A glutamine interrupts a stripe of leucines and isoleucines along one helix of our target, the tail fibers protein from Cleopatravirinae. Charged side chains flank the stripe, and a second helix runs nearby.

Target sequence: MATDVIKIQANIVSKGDILVYARKKYTIVYTLHFGSTVQLQYDGGYFNFNEGRIVEIVDKRIEMPTIGFPNQIHPVFLPVENNMETLNIQNAIEAQRILLQKLEQMLDLQQLAPTEDGKIAIGNCNIRVDKASIVKAARDEMKVAASKSAELIKKL

Starting binder, 86 residues: QDAIEEAEEEQMRQNEEELDEIMDEDAFDLDTLIRFIRILKRMIKNLERIAQRHNPGRRHGPRRFQRFIRRFLRVQLYFQKIAARL

In silico complex, binder last:
């Protein structure tokens, strides 16, 4: 019997989702986001996808994710007078909060001691990932995010 | 409220000086990263307070907005610098 699936972008797959890939099911136990790459970890391995890659997950009682819908167009509530400047400032501050979260994740990664093969365990799974690769990806994401937010604030 | 703005600017200068000192240290261990994050949190909170007081259409003037932009860009630079050290 075919499994009911929905198609979503890889960057919105969450812990607990069941990825359907190559006719197999993988329960996602952890996700990591590095620049334009998302790593979806399961018990026994992981997949690296481009963030916009369309993947299939098991259709459960779906809570619609609001993050990671790049082609979604929303009617914008147009605030009064000088609202674009205020909105851009608020978005820039929120981007800095997100950058801080990513830096705190980097702190967590730095605390994990790798084995001789350079791998660390992340989350509550037996999955071992290369620490240097994850640290590099997180570092690259911070650089990209910082550059994007700086470009936004400069246009004001 | 010029006195409030001057206090915020002085606090931001002190935070920037402390971050610059941290980035000049030869050793960059876990304690240094924790100090860096703590200071950066303070700077972001200060920027939030400044942004909340920004009232479009008021006579705050381009100088106040330009100072905010400079401070924001300075924080972005610190994010880039720390990423290079890690």
């Amino acid at each position: 019997m075919a499994t009911d699936v929905i198609k979503i972008q890889a960057n919105i797959v969450s812990k607990g989702d069941i990825l359907v890939y190559a006719r197999k099911k993988y329960t996602i136990v952890y996700t990591l986001h590095f620049g334009s790459t998302v790593q979806l970890q399961y018990d026994g391995g992981y997949f690296n996808f481009n963030e916009g890659r369309i993947v299939e997950i098991v259709d459960k009682r779906i809570e619609m994710p609001t993050i990671g819908f790049p082609n979604q167009i929303h009617p914008v509530f147009l605030p009064v007078e000088n609202n674009m400047e205020t909105l851009n400032i608020q978005n820039a501050i929120e981007a800095q909060r997100i950058l801080l979260q990513k830096l705190e994740q980097m702190l967590d990664l730095q605390q994990l001691a790798p084995t001789e093969d350079g791998k660390i365990a992340i989350g509550n799974c037996n999955i071992r990932v290369d620490k240097a690769s994850i640290v590099k990806a997180a570092r690259d994401e911070m650089k990209v995010a910082a550059s994007k937010s700086a470009e936004l604030i400069k246009k004001l | 409220q010029d006195a409030i703005e001057e206090a915020e600017e002085e606090q931001m200068r002190q935070n920037e000086e402390e971050l610059d000192e941290i980035m000049d240290e030869d050793a960059f261990d876990l304690d240094t990263l924790i100090r860096f994050i703590r200071i950066l949190k303070r700077m972001i909170k200060n920027l939030e307070r400044i942004a909340q007081r920004h009232n479009p259409g008021r006579r705050h003037g381009p100088r106040r907005f330009q100072r905010f932009i400079r401070r924001f860009l300075r924080v972005q630079l610190y994010f880039q610098k720390i990423a290079a050290r890690l």

Every structure and binding outcome here comes from computation, and none from measurement.

The binder begins with its second and third helices against this surface. Each variant carries mutations in the binder and is compared with the working design, the best so far.

## Variant 1

Problem: What binding outcome should we expect from K to N at position 41?

Solution: Binding is likely impaired. K41, in the binder's second helix, lies against target L100 and forms a salt bridge with E104. With N41, no reliable pose emerges. Asparagine is short and neutral, so it probably supplies neither the reach nor the charge. We keep the lysine.

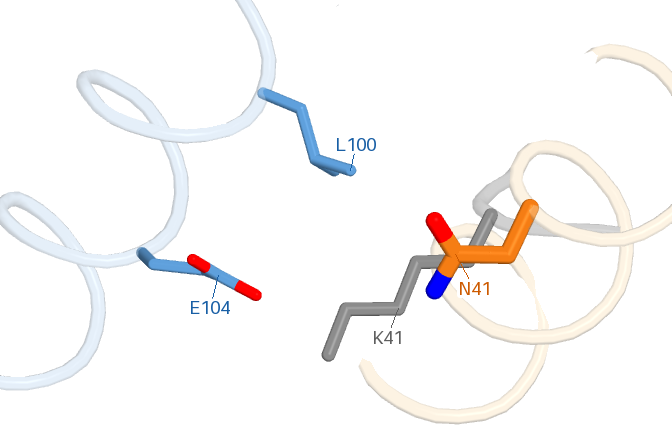
K to N at position 41, overlaid on the earlier pose, with the old side chain gray, the new one orange, and target L100 and E104 blue. In every panel, a dashed line is a polar contact in that particular model; only those that persist from model to model count as bonds in the text.

## Variant 2

Problem: Might A to W at position 84 weaken binding?

Solution: No, predicted binding is similar. In the third helix, alanine and tryptophan alike only graze target K143, so the large ring apparently finds little to cover. Elsewhere, contacts with target N82, E85 and I89 drop away. The working design stands.

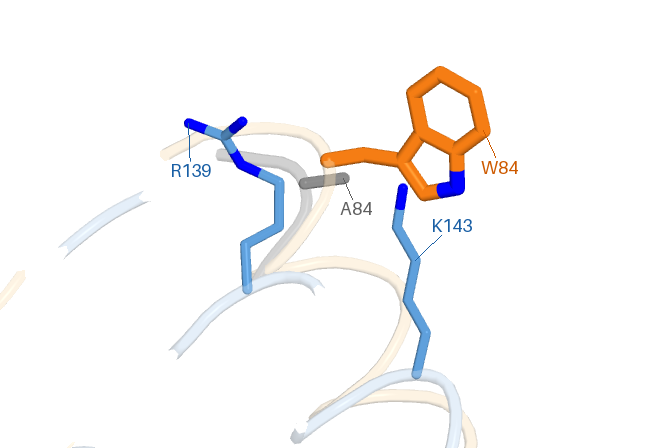
A to W at position 84, with target R139 and K143.

## Variant 3

Problem: Does L to W at position 33, with L to S at position 73, help or hurt?

Solution: Neither, by prediction. L33, in the second helix, rests on target L107, and W33 reaches L103 too. In the third helix, L73 covers target A150 and I153, whereas S73 just brushes I153. Gain and loss may cancel, and neither mutation is kept.

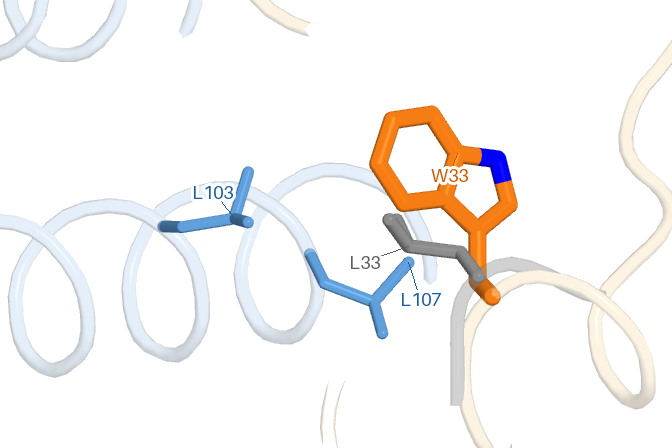
L to W at position 33, with target L103 and L107 and the old binder overlaid on the new pose.

## Variant 4

Problem: How does L to V at position 33 compare with the working design?

Solution: Its predicted affinity falls short. Leucine contacts target L107, but the valine variant has no dependable pose to inspect. Valine branches close to the backbone and suits helices less well, though the cause here remains uncertain. L33 stays.

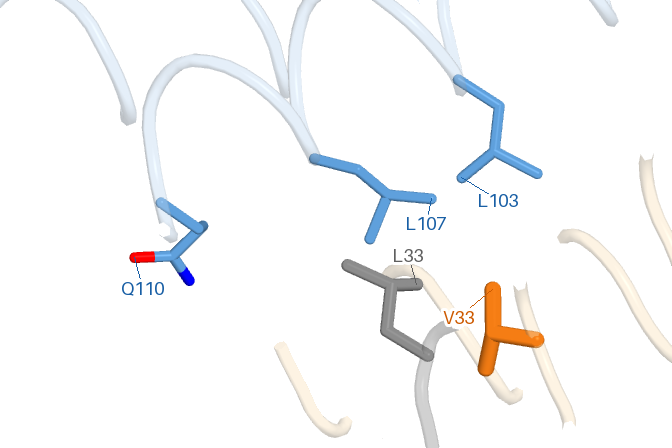
L to V at position 33, with target L103, L107 and Q110.

## Variant 5

Problem: Which way does I to D at position 37 shift affinity?

Solution: Neither way; affinity is likely unchanged. I37, in the second helix, sits on target L103 and L107. D37 retains L107 but presses against E104, another negative charge. That looks unfavorable, although new contacts from the binder to target S149 and R139 may compensate. The mutation is set aside.

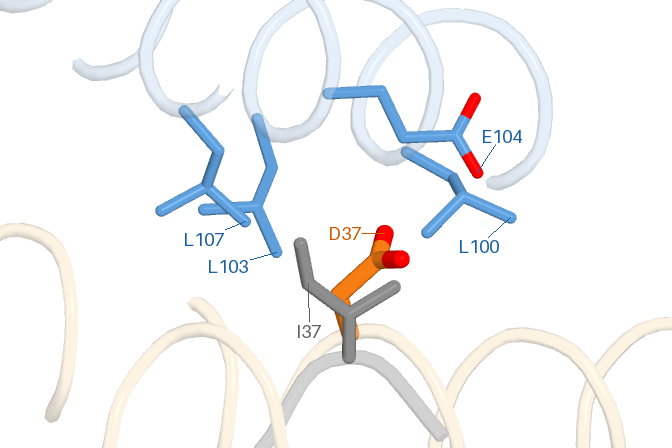
I to D at position 37, with target L100, L103, E104 and L107.

## Variant 6

Problem: Does binding rise after K to H at position 41 and L to E at position 73?

Solution: No, it is predicted to fall, and the pose becomes uncertain. Histidine, shorter and mostly neutral, is a poor substitute in the salt bridge to target E104. Glutamate brings charge where leucine covered target A150 and I153. Either could be responsible, and both are dropped.

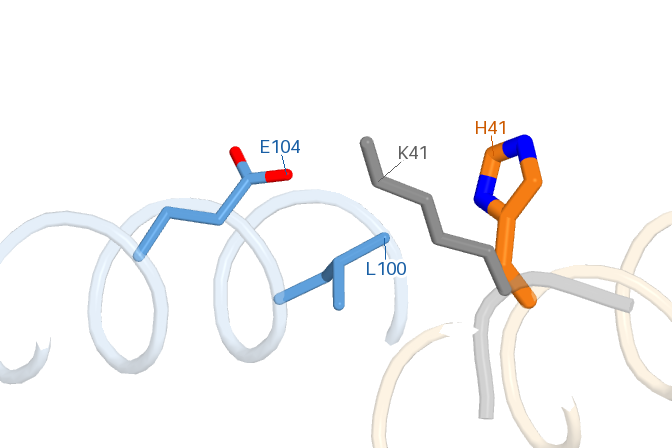
K to H at position 41, overlaid on the earlier pose, with target L100 and E104.

## Variant 7

Problem: What should we expect from K to S at position 41 with I to V at position 44?

Solution: Binding is likely impaired, with no trustworthy pose. Serine cannot form the salt bridge to target E104, and valine trims a side chain lying on target Q96 and L100. Every replacement of K41 has fared poorly, which implicates the lysine, though this pair cannot isolate it. Neither is adopted.

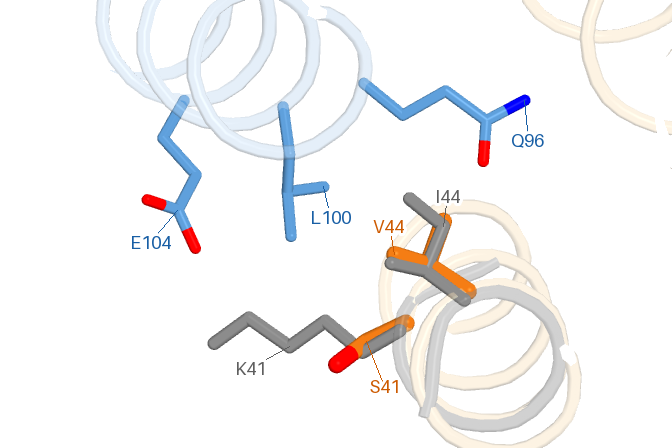
K to S at position 41 and I to V at position 44, overlaid on the earlier pose, with target Q96, L100 and E104.

## Variant 8

Problem: Might E to H at position 10, with L to G at position 33, weaken binding?

Solution: No, it is expected to bind better. Position 10, in the first helix, has no lasting target contact either way. G33 scarcely reaches target L107, while binder L30 gains Q110, I37 gains E104 and L86 gains L107, and some other packing is lost.

Neither mutation can claim sole credit, and size alone cannot explain the results for tryptophan, valine and glycine at position 33. Both mutations enter the working design.

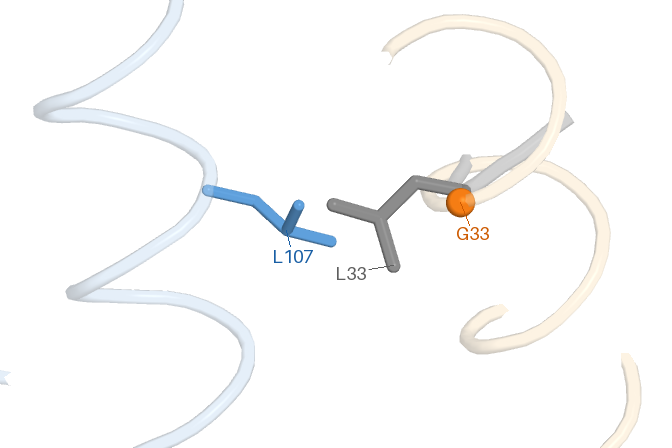
L to G at position 33, with target L107 and the old binder overlaid on the new pose.

## Variant 9

Problem: Does K to T at position 45, with Q to R at position 52, help or hurt?

Solution: It hurts, by prediction. Neither original residue, both in the second helix, holds a steady target contact, yet the variant finds no convincing pose. The contacts do not explain this. The working design is unchanged.

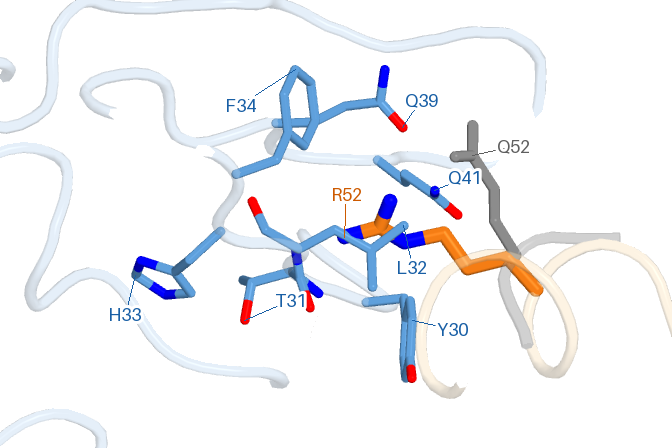
Q to R at position 52, overlaid on the earlier pose, with target Y30, T31, L32, H33, F34, Q39 and Q41.

## Variant 10

Problem: How does F to R at position 65 compare with the working design?

Solution: It outperforms it in predicted affinity. F65, in the third helix, leans on target E85, a nonpolar ring against an acid. R65 forms a salt bridge with E85 and a hydrogen bond to the backbone of target L156. The charge match plausibly outweighs the packing that binder F72 loses on Q96. R65 is carried forward.

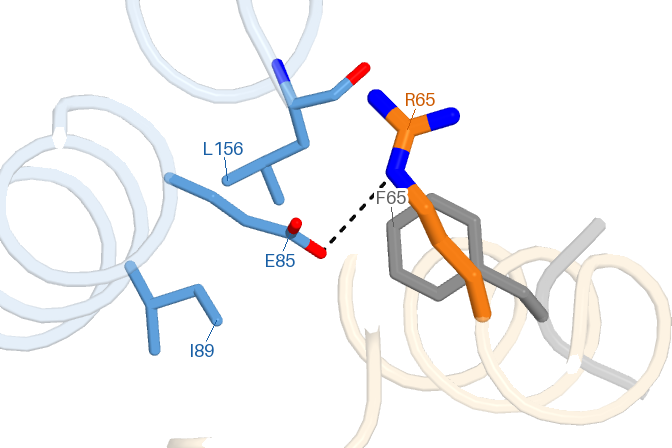
F to R at position 65, with target E85, I89 and L156.

## Variant 11

Problem: Which way does affinity move with I to S at position 44 and P to Q at position 56?

Solution: Upward; affinity likely rises. I44 rests on target Q96 and L100, whereas S44 hydrogen-bonds to Q96, the glutamine within the stripe. The pose shifts: binder F72 and F79 settle against Q96, and Q80 replaces Q76 in bonding to the backbone of target A146.

Position 56 stays clear of the target, but removing a proline could free the helix end, so the credit cannot be divided. Both mutations are kept.

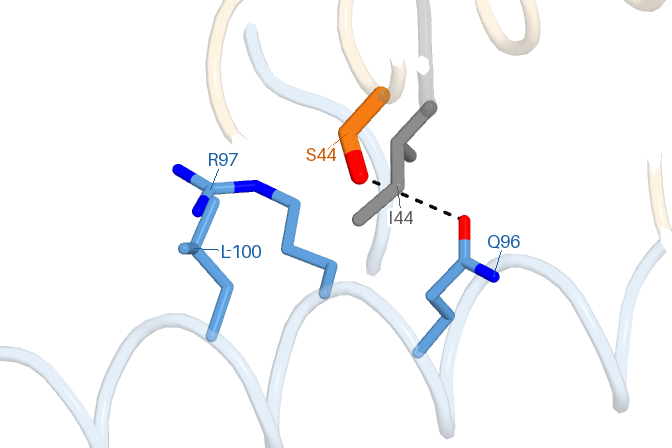
I to S at position 44, with target Q96, R97 and L100.

## Variant 12

Problem: Does binding rise after I to V at position 37 and A to H at position 83?

Solution: No, predicted binding stays flat. V37 keeps target L107 but loses L103. Near the binder's end, A83 touches target M142 and bonds to the backbone of K143. H83 spreads over M142, K143 and A146 without that bond, and binder Q80 loses its bond to A146. Packing seemingly offsets the losses, and we keep neither mutation.

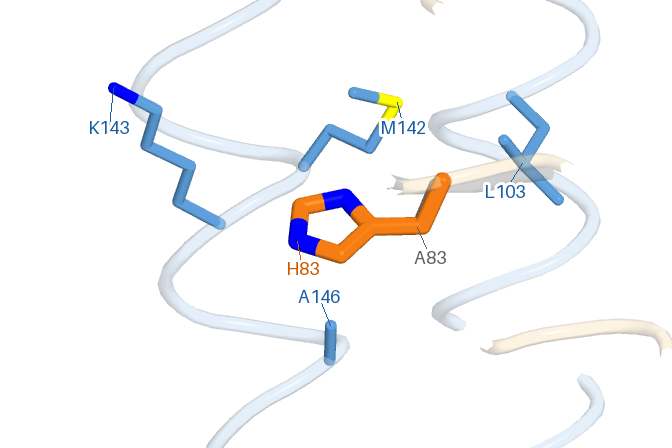
A to H at position 83, with target L103, M142, K143 and A146.

## Variant 13

Problem: What outcome should we expect from I to Y at position 34?

Solution: Binding is likely comparable. I34, in the second helix, touches target Q111. Y34 packs against L107 and Q111 and hydrogen-bonds to D108, Q111 and the backbone of L107 and D108. Such bonds at the edge of a site may do little more than replace bonds to water. I34 remains.

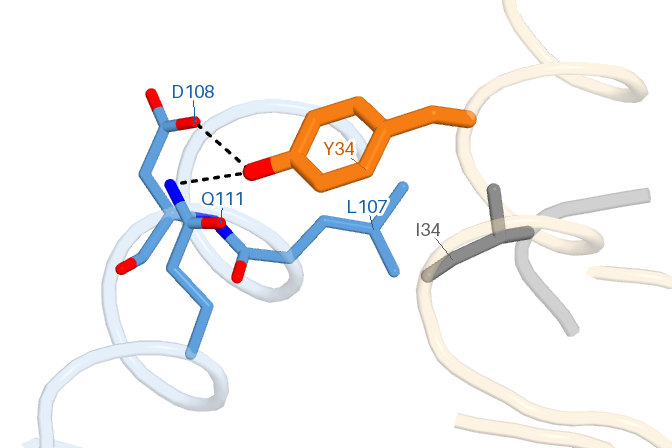
I to Y at position 34, with target L107, D108 and Q111.

## Variant 14

Problem: Might R to E at position 65, with Q to E at position 80, weaken binding?

Solution: Yes, poorer binding is expected. E65 replaces the salt bridge to target E85 with like charges side by side, and E80 loses the hydrogen bond to the backbone of target A146. Repulsion fits the earlier result at position 65, but both mutations may contribute. Both are discarded.

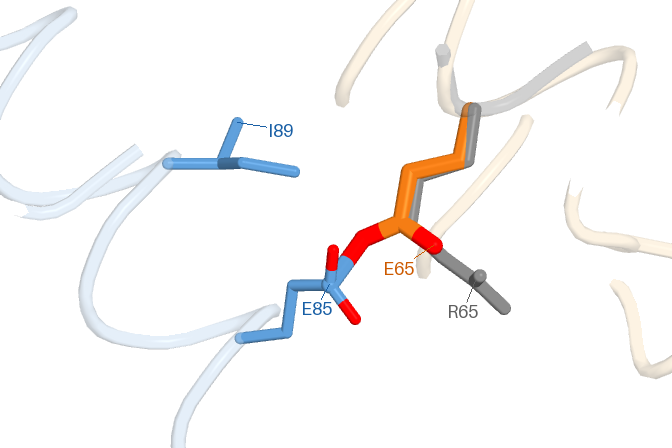
R to E at position 65, with target E85 and I89.

## Variant 15

Problem: Does I to V at position 37, with K to R at position 45, help or hurt?

Solution: It helps, by prediction. V37 here keeps both target L103 and L107, and position 45 still makes no sustained contact. The pose shifts, bringing binder I34 onto L107 and I69 onto I89. Valine brought no gain in its earlier pairing, and arginine is never tried alone, so the improvement belongs to the pair. Both are adopted.

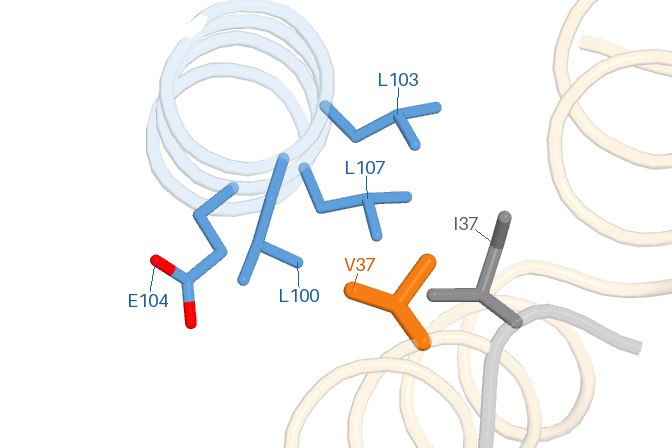
I to V at position 37, with target L100, L103, E104 and L107.

## What the target wants

This last variant is the best overall. It is predicted to bind far better than the start, with a confidently modelled interface, and carries H10, G33, V37, S44, R45, Q56 and R65.

Final binder: QDAIEEAEEHQMRQNEEELDEIMDEDAFDLDTGIRFVRILKRMSRNLERIAQRHNQGRRHGPRRRQRFIRRFLRVQLYFQKIAARL

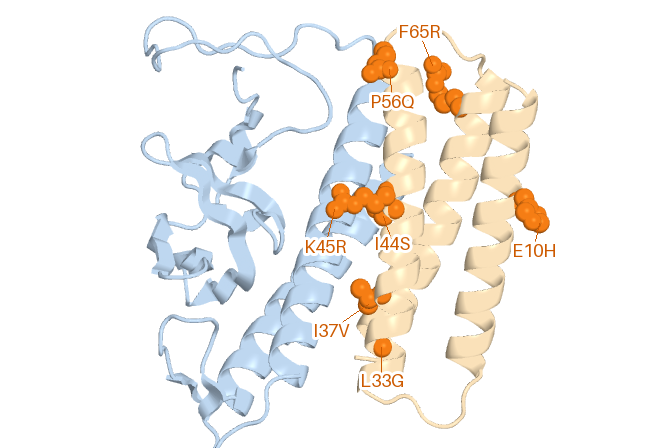
The final complex, with the target pale blue, the binder pale orange, and side chains that differ from the start as orange spheres.

The predictions favor a nonpolar core. Binder F68, I69 and F72 cover the target around I89 and I93, L73 meets I153, and I34, V37, F79, I82 and L86 cover the stretch from L99 to L107. The target's Q96 takes polar partners, binder S44 and Q76, with aromatic rings alongside.

Around that core, they favor opposite charges: binder K41 against target E104, R65 against E85, and E48 against R97. The best support is for long, positive side chains at positions 41 and 65.

They disfavor short, neutral replacements at position 41, valine at position 33, and acids at positions 65 and 80 together. Extra bulk at position 34 or 84 brings no predicted gain, so a richer set of contacts need not mean a better design.